# Mutations at the interface of a minibinder with a PI3K/PI4K domain protein

The site on this target, a PI3K/PI4K catalytic domain-containing protein from Chloroflexota, poses a mixed chemical problem: aromatic and aliphatic side chains, many on loops, lie beside charged helical residues. Each variant of a 68-residue minibinder is compared with its parent, the best design up to that point. All structures and binding changes are computed, and none has been checked by experiment.

Target sequence: MSVEQKSENVIDPPGLIAKQILESAEIISGGQLLLGSNSTFLVNLDADDGKIMRAIYKPKIGEKPLHDYPTQTLYRREYATYLMSRFLGWPNIPITVVREGPLGVGTLQSFINFDPNKNYFTLREKRLEELVVVALFDLVVNNGDRKGGHFLEDITGKIWSIDHGLTFHKDFKLRTVMFEYCGSSFPKELIDDIKNLAIQLESKDTQHKILADQISDVEIDALISRLLFIIENPEHPVLDPYIDVPWPLV

Starting binder: RDFDSDFSSDEYEKYLLKQIEAVLKFMEVLLKNRENSDSDDDSIEEFLEMMLEKIFELIEDLIEHRAQ

Initially, binder helix 1 sets Phe26 among the target's Phe121, Val177, Phe179, Val245 and Leu249, while its Lys25 and Glu28 pair with target Glu125 and Arg124. Helix 2 lies along target Pro241, Tyr242 and Trp247.

1. The F47V variant is predicted to bind more tightly than the starting design and becomes the parent. In helix 2, valine meets the same target residues as phenylalanine, Pro241 and Tyr242. The smaller hydrophobic side chain may fit this loop more comfortably.

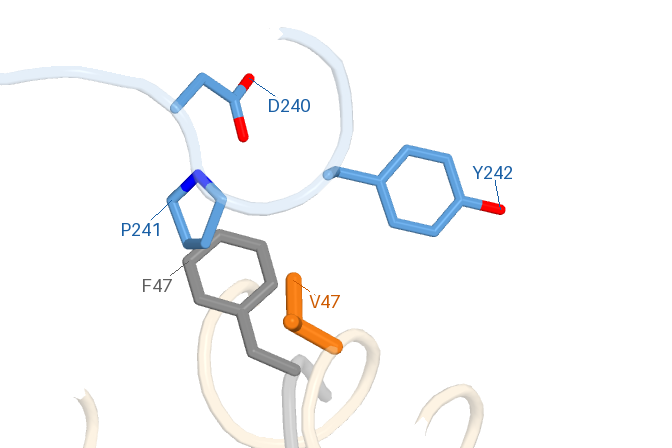
F47V beside target Asp240, Pro241 and Tyr242, with the old side chain gray, the new one orange and target residues blue. Throughout, dashed lines are the polar contacts of just the one model drawn; some don't hold up in repeat predictions, and the text doesn't count them.

2. For F3I/L30A, modelled binding is diminished, and the pair is dropped. Binder loop residue 3 gives up a marginal contact with target Leu34. In helix 1, Ala30 no longer reaches target Phe179 and Pro241, although binder Phe26 now touches the proline. Lost leucine packing is the likelier cause, but neither mutation is isolated.

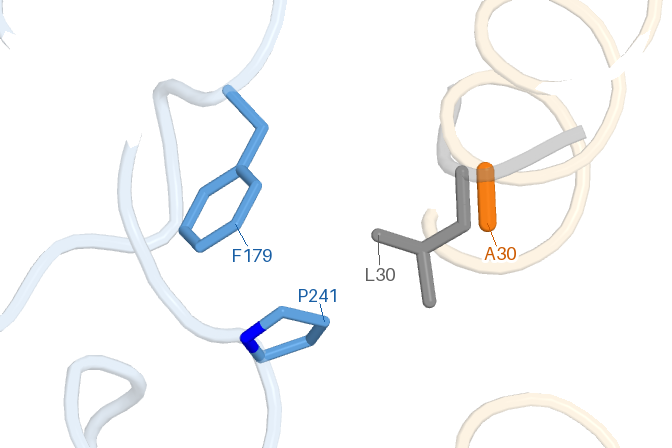
L30A with target Phe179 and Pro241.

3. With D2S, binding is expected to stay level, and the parent is retained. Neither side chain at this binder loop position engages the target persistently, so the charge appears dispensable.

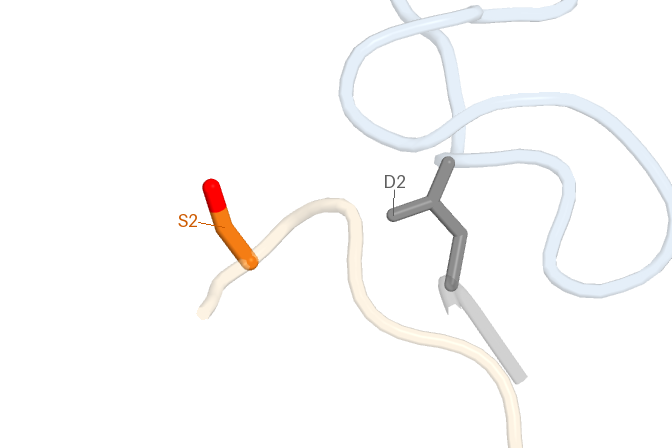
D2S, with the old binder laid onto the new pose and no target residue near enough to draw.

4. The L30I variant is predicted to bind about as tightly as the parent and is not adopted. Isoleucine rests against target Phe179 and Pro241 as leucine does, suggesting that aliphatic bulk matters more here than the position of the branch.

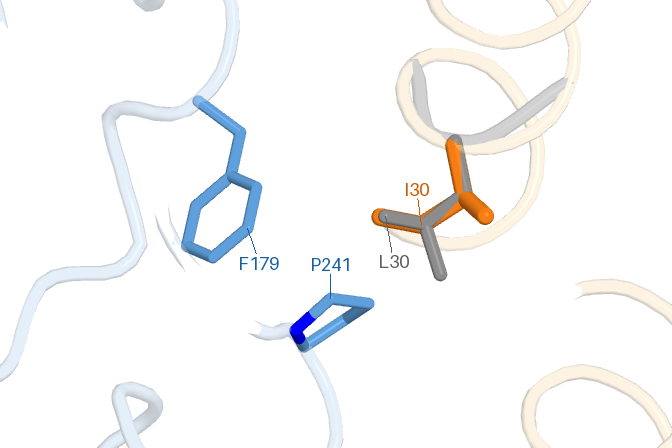
L30I with target Phe179 and Pro241.

5. For D2K/D4N, computed binding is preserved, and the parent stands. In the binder's N-terminal loop, Lys2 newly grazes target Gly30, while residue 4 loses a faint contact with target Leu34. Such peripheral contacts seem to contribute little.

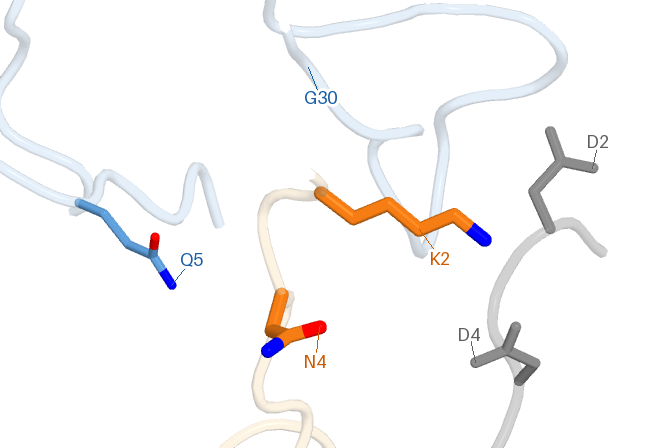
D2K/D4N near target Gln5 and Gly30, with the old binder laid onto the new pose.

6. With E28L/K54E, binding is expected to decrease, and both mutations are discarded. Leucine cannot maintain the salt bridge from helix 1 to target Arg124, whereas Glu54 in helix 2 still leans on target Trp247. Binder Lys18 also loses its packing with target Val250. The broken ion pair is a plausible cause, though the charge reversal may contribute.

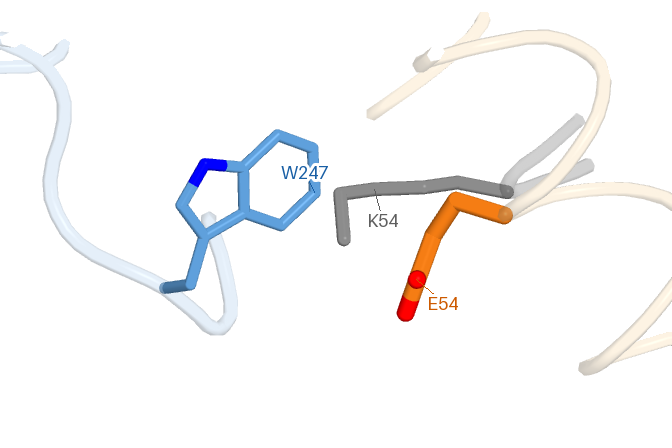
K54E with target Trp247.

7. The R1Y variant has about the same predicted affinity as the parent and is not kept. The binder's terminal arginine has no lasting partner, whereas tyrosine nestles among target Ile56, Phe111, Phe114, Leu152 and Ile162 and hydrogen-bonds to the Ile112 backbone. The contacts do not explain why this brings no gain.

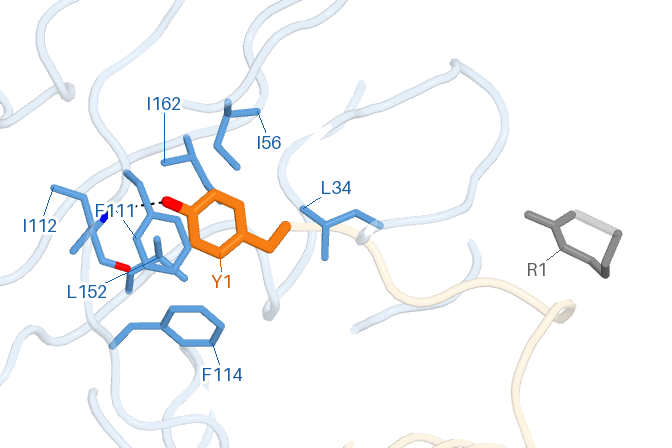
R1Y among target Ile56, Phe111, Ile112, Phe114, Leu152 and Ile162, with the old binder laid onto the new pose.

8. For F26L/E28D, modelled binding is maintained, and the parent is unchanged. Binder Leu26 keeps target Phe179, Val245 and Leu249 but loses Phe121 and Val177, and binder Asp28 lacks the bridge to target Arg124. Further along helix 1, Ala22 trades target Val250 for Leu249, and Val23 gains target Trp247. This repacking may offset the losses.

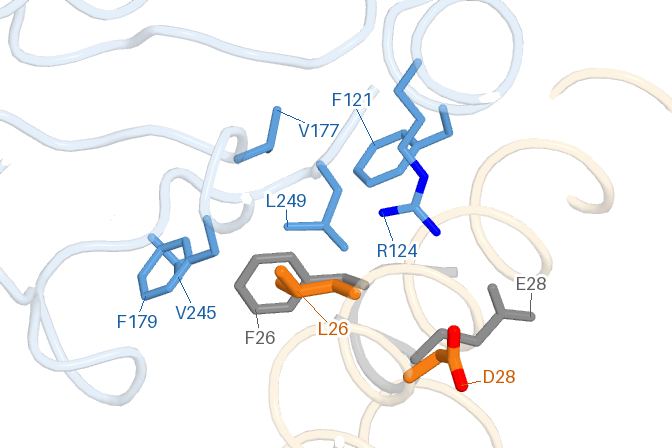
F26L/E28D with target Phe121, Arg124, Val177, Phe179, Val245 and Leu249.

9. With E28D alone, binding is expected to fall, so Glu28 stays. Aspartate keeps the charge but is a methylene shorter and only brushes target Arg124, and binder Gln19 loses its packing against target Val250. The salt bridge apparently needs glutamate's reach, which suggests that F26L compensates in the preceding variant.

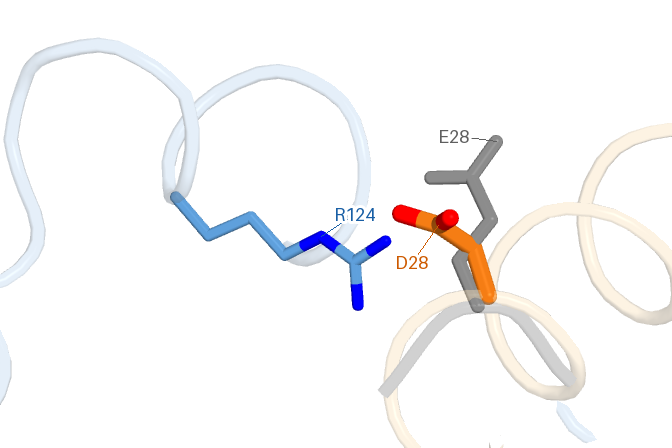
E28D with target Arg124.

10. The M51Y variant is predicted to bind more tightly, and Tyr51 joins Val47 in the parent. Methionine in helix 2 lies against target Trp247; tyrosine instead hydrogen-bonds to the backbone of target Pro241, while binder Val23 picks up the tryptophan. The gain may come from adding a polar anchor while Trp247 remains covered.

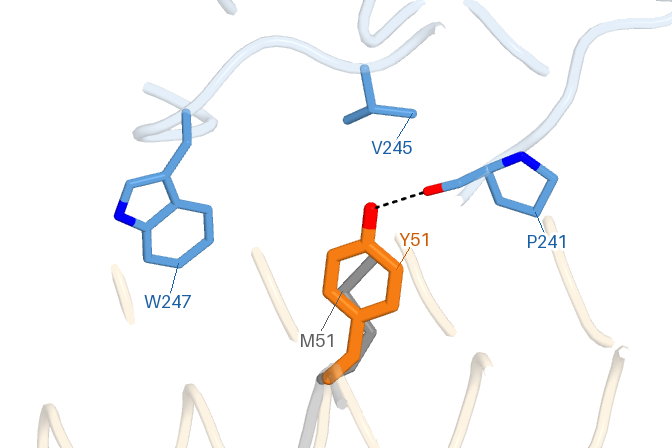
M51Y with target Pro241, Val245 and Trp247.

11. For F26D, computed binding is greatly diminished, and the mutation is rejected. The variant cannot be placed reliably on the target, so its contacts are unknown. Replacing the ring with a carboxylate among target Phe121, Val177, Phe179, Val245 and Leu249 would probably sacrifice packing and strip water from a charge.

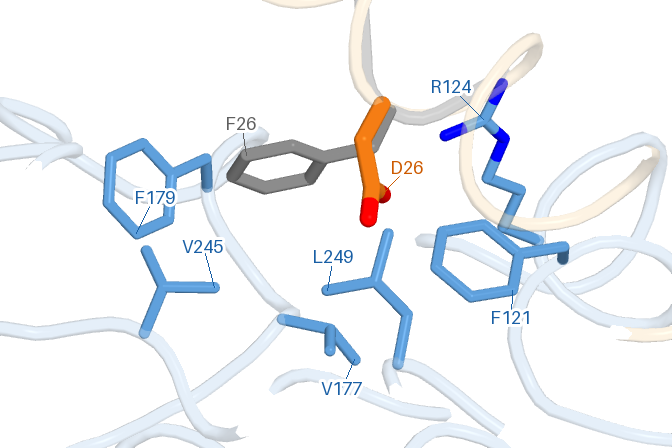
F26D laid onto the parent's pose, with target Phe121, Arg124, Val177, Phe179, Val245 and Leu249.

12. With E46K, binding is expected to match the parent's, and Glu46 is retained. In this comparison neither residue holds a stable contact from helix 2 to the target, which may be why charge reversal is tolerated.

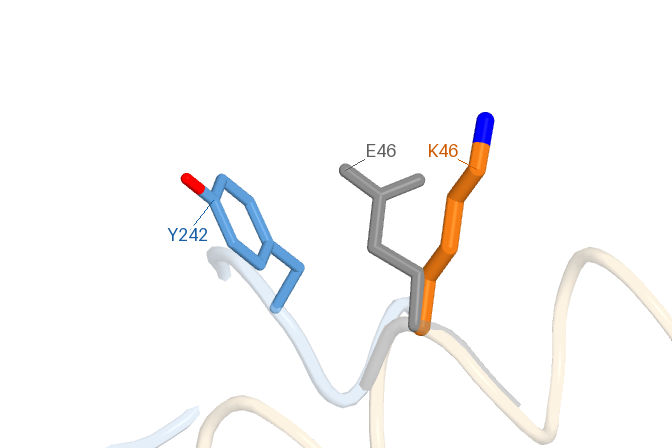
E46K near target Tyr242.

13. The S37Q variant is predicted to bind about as well as the parent and is set aside. Serine and glutamine are both polar, and neither settles against the target from this binder loop.

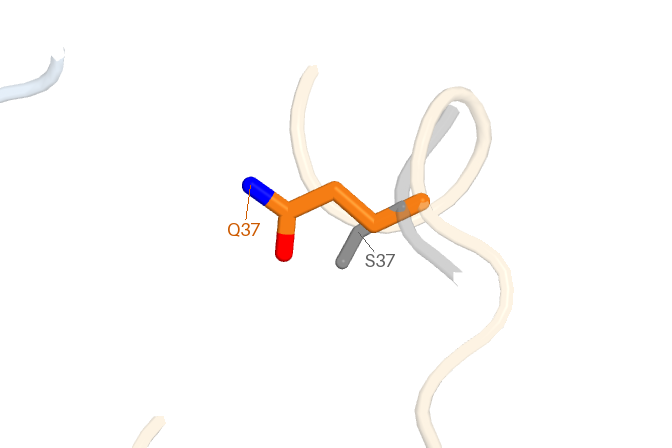
S37Q, with no target residue near enough to draw.

14. For V23T/M50F, modelled binding is enhanced, and both mutations enter the parent. Thr23 in helix 1, similar in shape to valine, keeps target Trp247 and Leu249. Phe50 in helix 2 keeps target Tyr242, now ring against ring. Backbone hydrogen bonds appear from binder Glu46 and Val47 to Tyr242, and binder Gln19 bonds to the Leu249 backbone. The helices may seat more closely, but the credit cannot be assigned to either mutation.

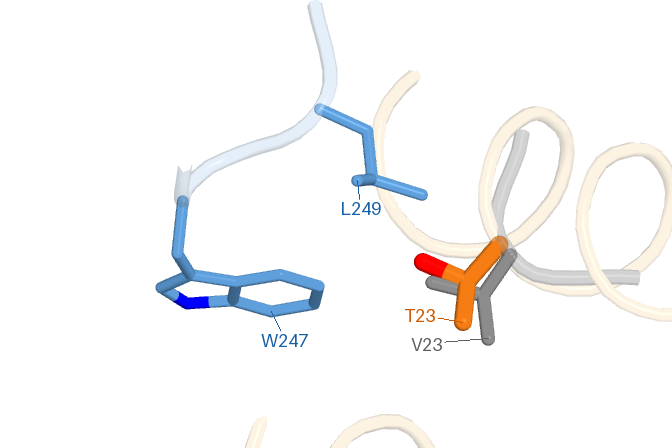
V23T with target Trp247 and Leu249.

15. With F3Y/V47N, binding is expected to weaken, and the pair is not carried forward. Binder loop residue 3 has no consistent partner before or after. Asn47 still meets target Pro241 but loses valine's packing and backbone hydrogen bond with Tyr242. A polar amide probably suits this spot poorly, although it is not tested alone.

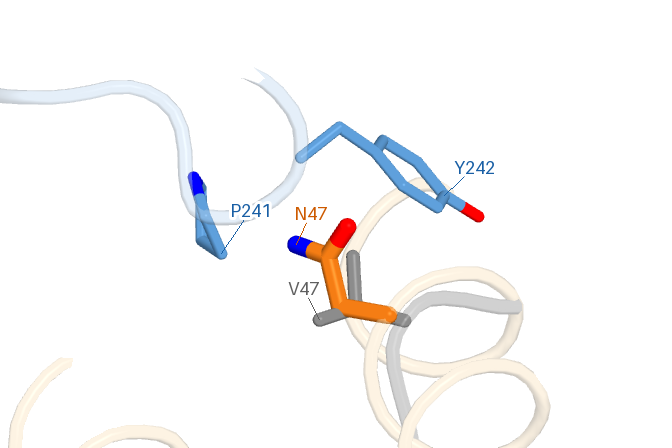
V47N with target Pro241 and Tyr242.

16. The Y51E/L58P variant is predicted to bind far less tightly and is discarded. Binder Glu51 still touches target Trp247 but loses the hydrogen bond to the Pro241 backbone, and binder Pro58 gives up leucine's contact with Trp247. Binder Phe50 gains that tryptophan, but Thr23 loses it, and the hydrogen bonds of Gln19 to target Leu249 and of Glu46 to target Tyr242 disappear. A carboxylate cannot replace tyrosine as a donor, and proline may distort helix 2; either or both could be responsible.

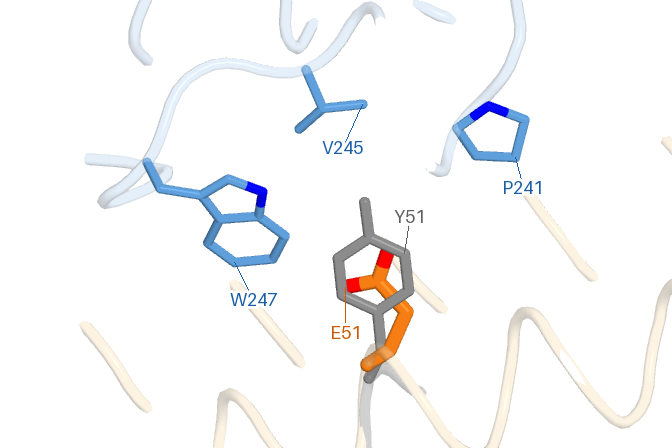
Y51E with target Pro241, Val245 and Trp247.

17. For F26K, computed binding is sharply reduced, and Phe26 stays. As with aspartate, no dependable bound arrangement emerges. The target's nonpolar pocket around the phenylalanine appears to reject a charge of either sign.

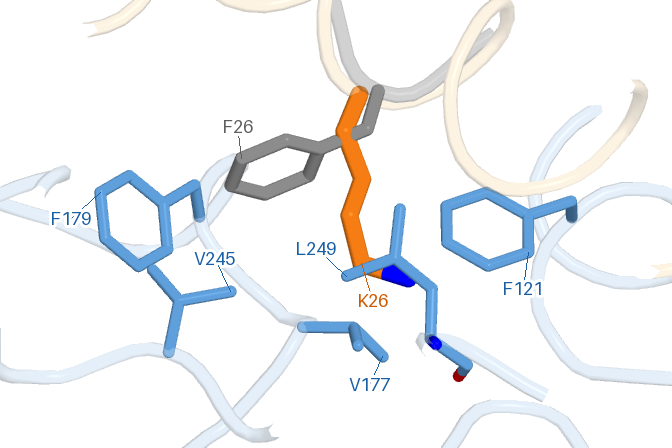
F26K laid onto the parent's pose, with target Phe121, Val177, Phe179, Val245 and Leu249.

The best design overall carries V23T/F47V/M50F/M51Y. It is predicted to bind far better than the starting binder, and its interface is modelled with confidence.

Final binder: RDFDSDFSSDEYEKYLLKQIEATLKFMEVLLKNRENSDSDDDSIEEVLEFYLEKIFELIEDLIEHRAQ

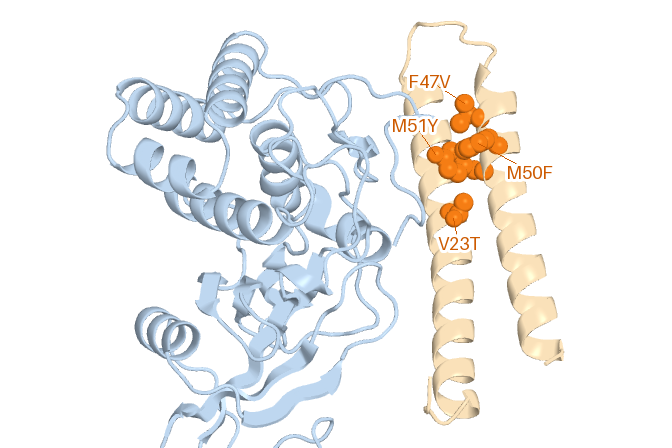
The final complex, with the target pale blue, the binder pale orange and the side chains changed by V23T/F47V/M50F/M51Y as orange spheres.

On binder helix 1, the predictions favor a substantial hydrophobic residue at position 26, facing the target pocket around Phe179, Val245 and Leu249. Phenylalanine serves, and leucine is tolerated alongside E28D. They also favor leucine or isoleucine at 30, and glutamate at 28 to reach target Arg124.

Against the target loop from Pro241 to Val250, they favor a compact nonpolar valine at binder position 47, a hydrogen-bonding tyrosine at 51, and Phe50 together with Thr23. They strongly disfavor a charge at 26, and also disfavor shortening Glu28 on its own. Paired mutations argue less directly against Ala30, Asn47, Glu51 and a proline within helix 2. Changes confined to the binder's N-terminus or to positions 37 and 46 bring no predicted benefit, even when they add contacts.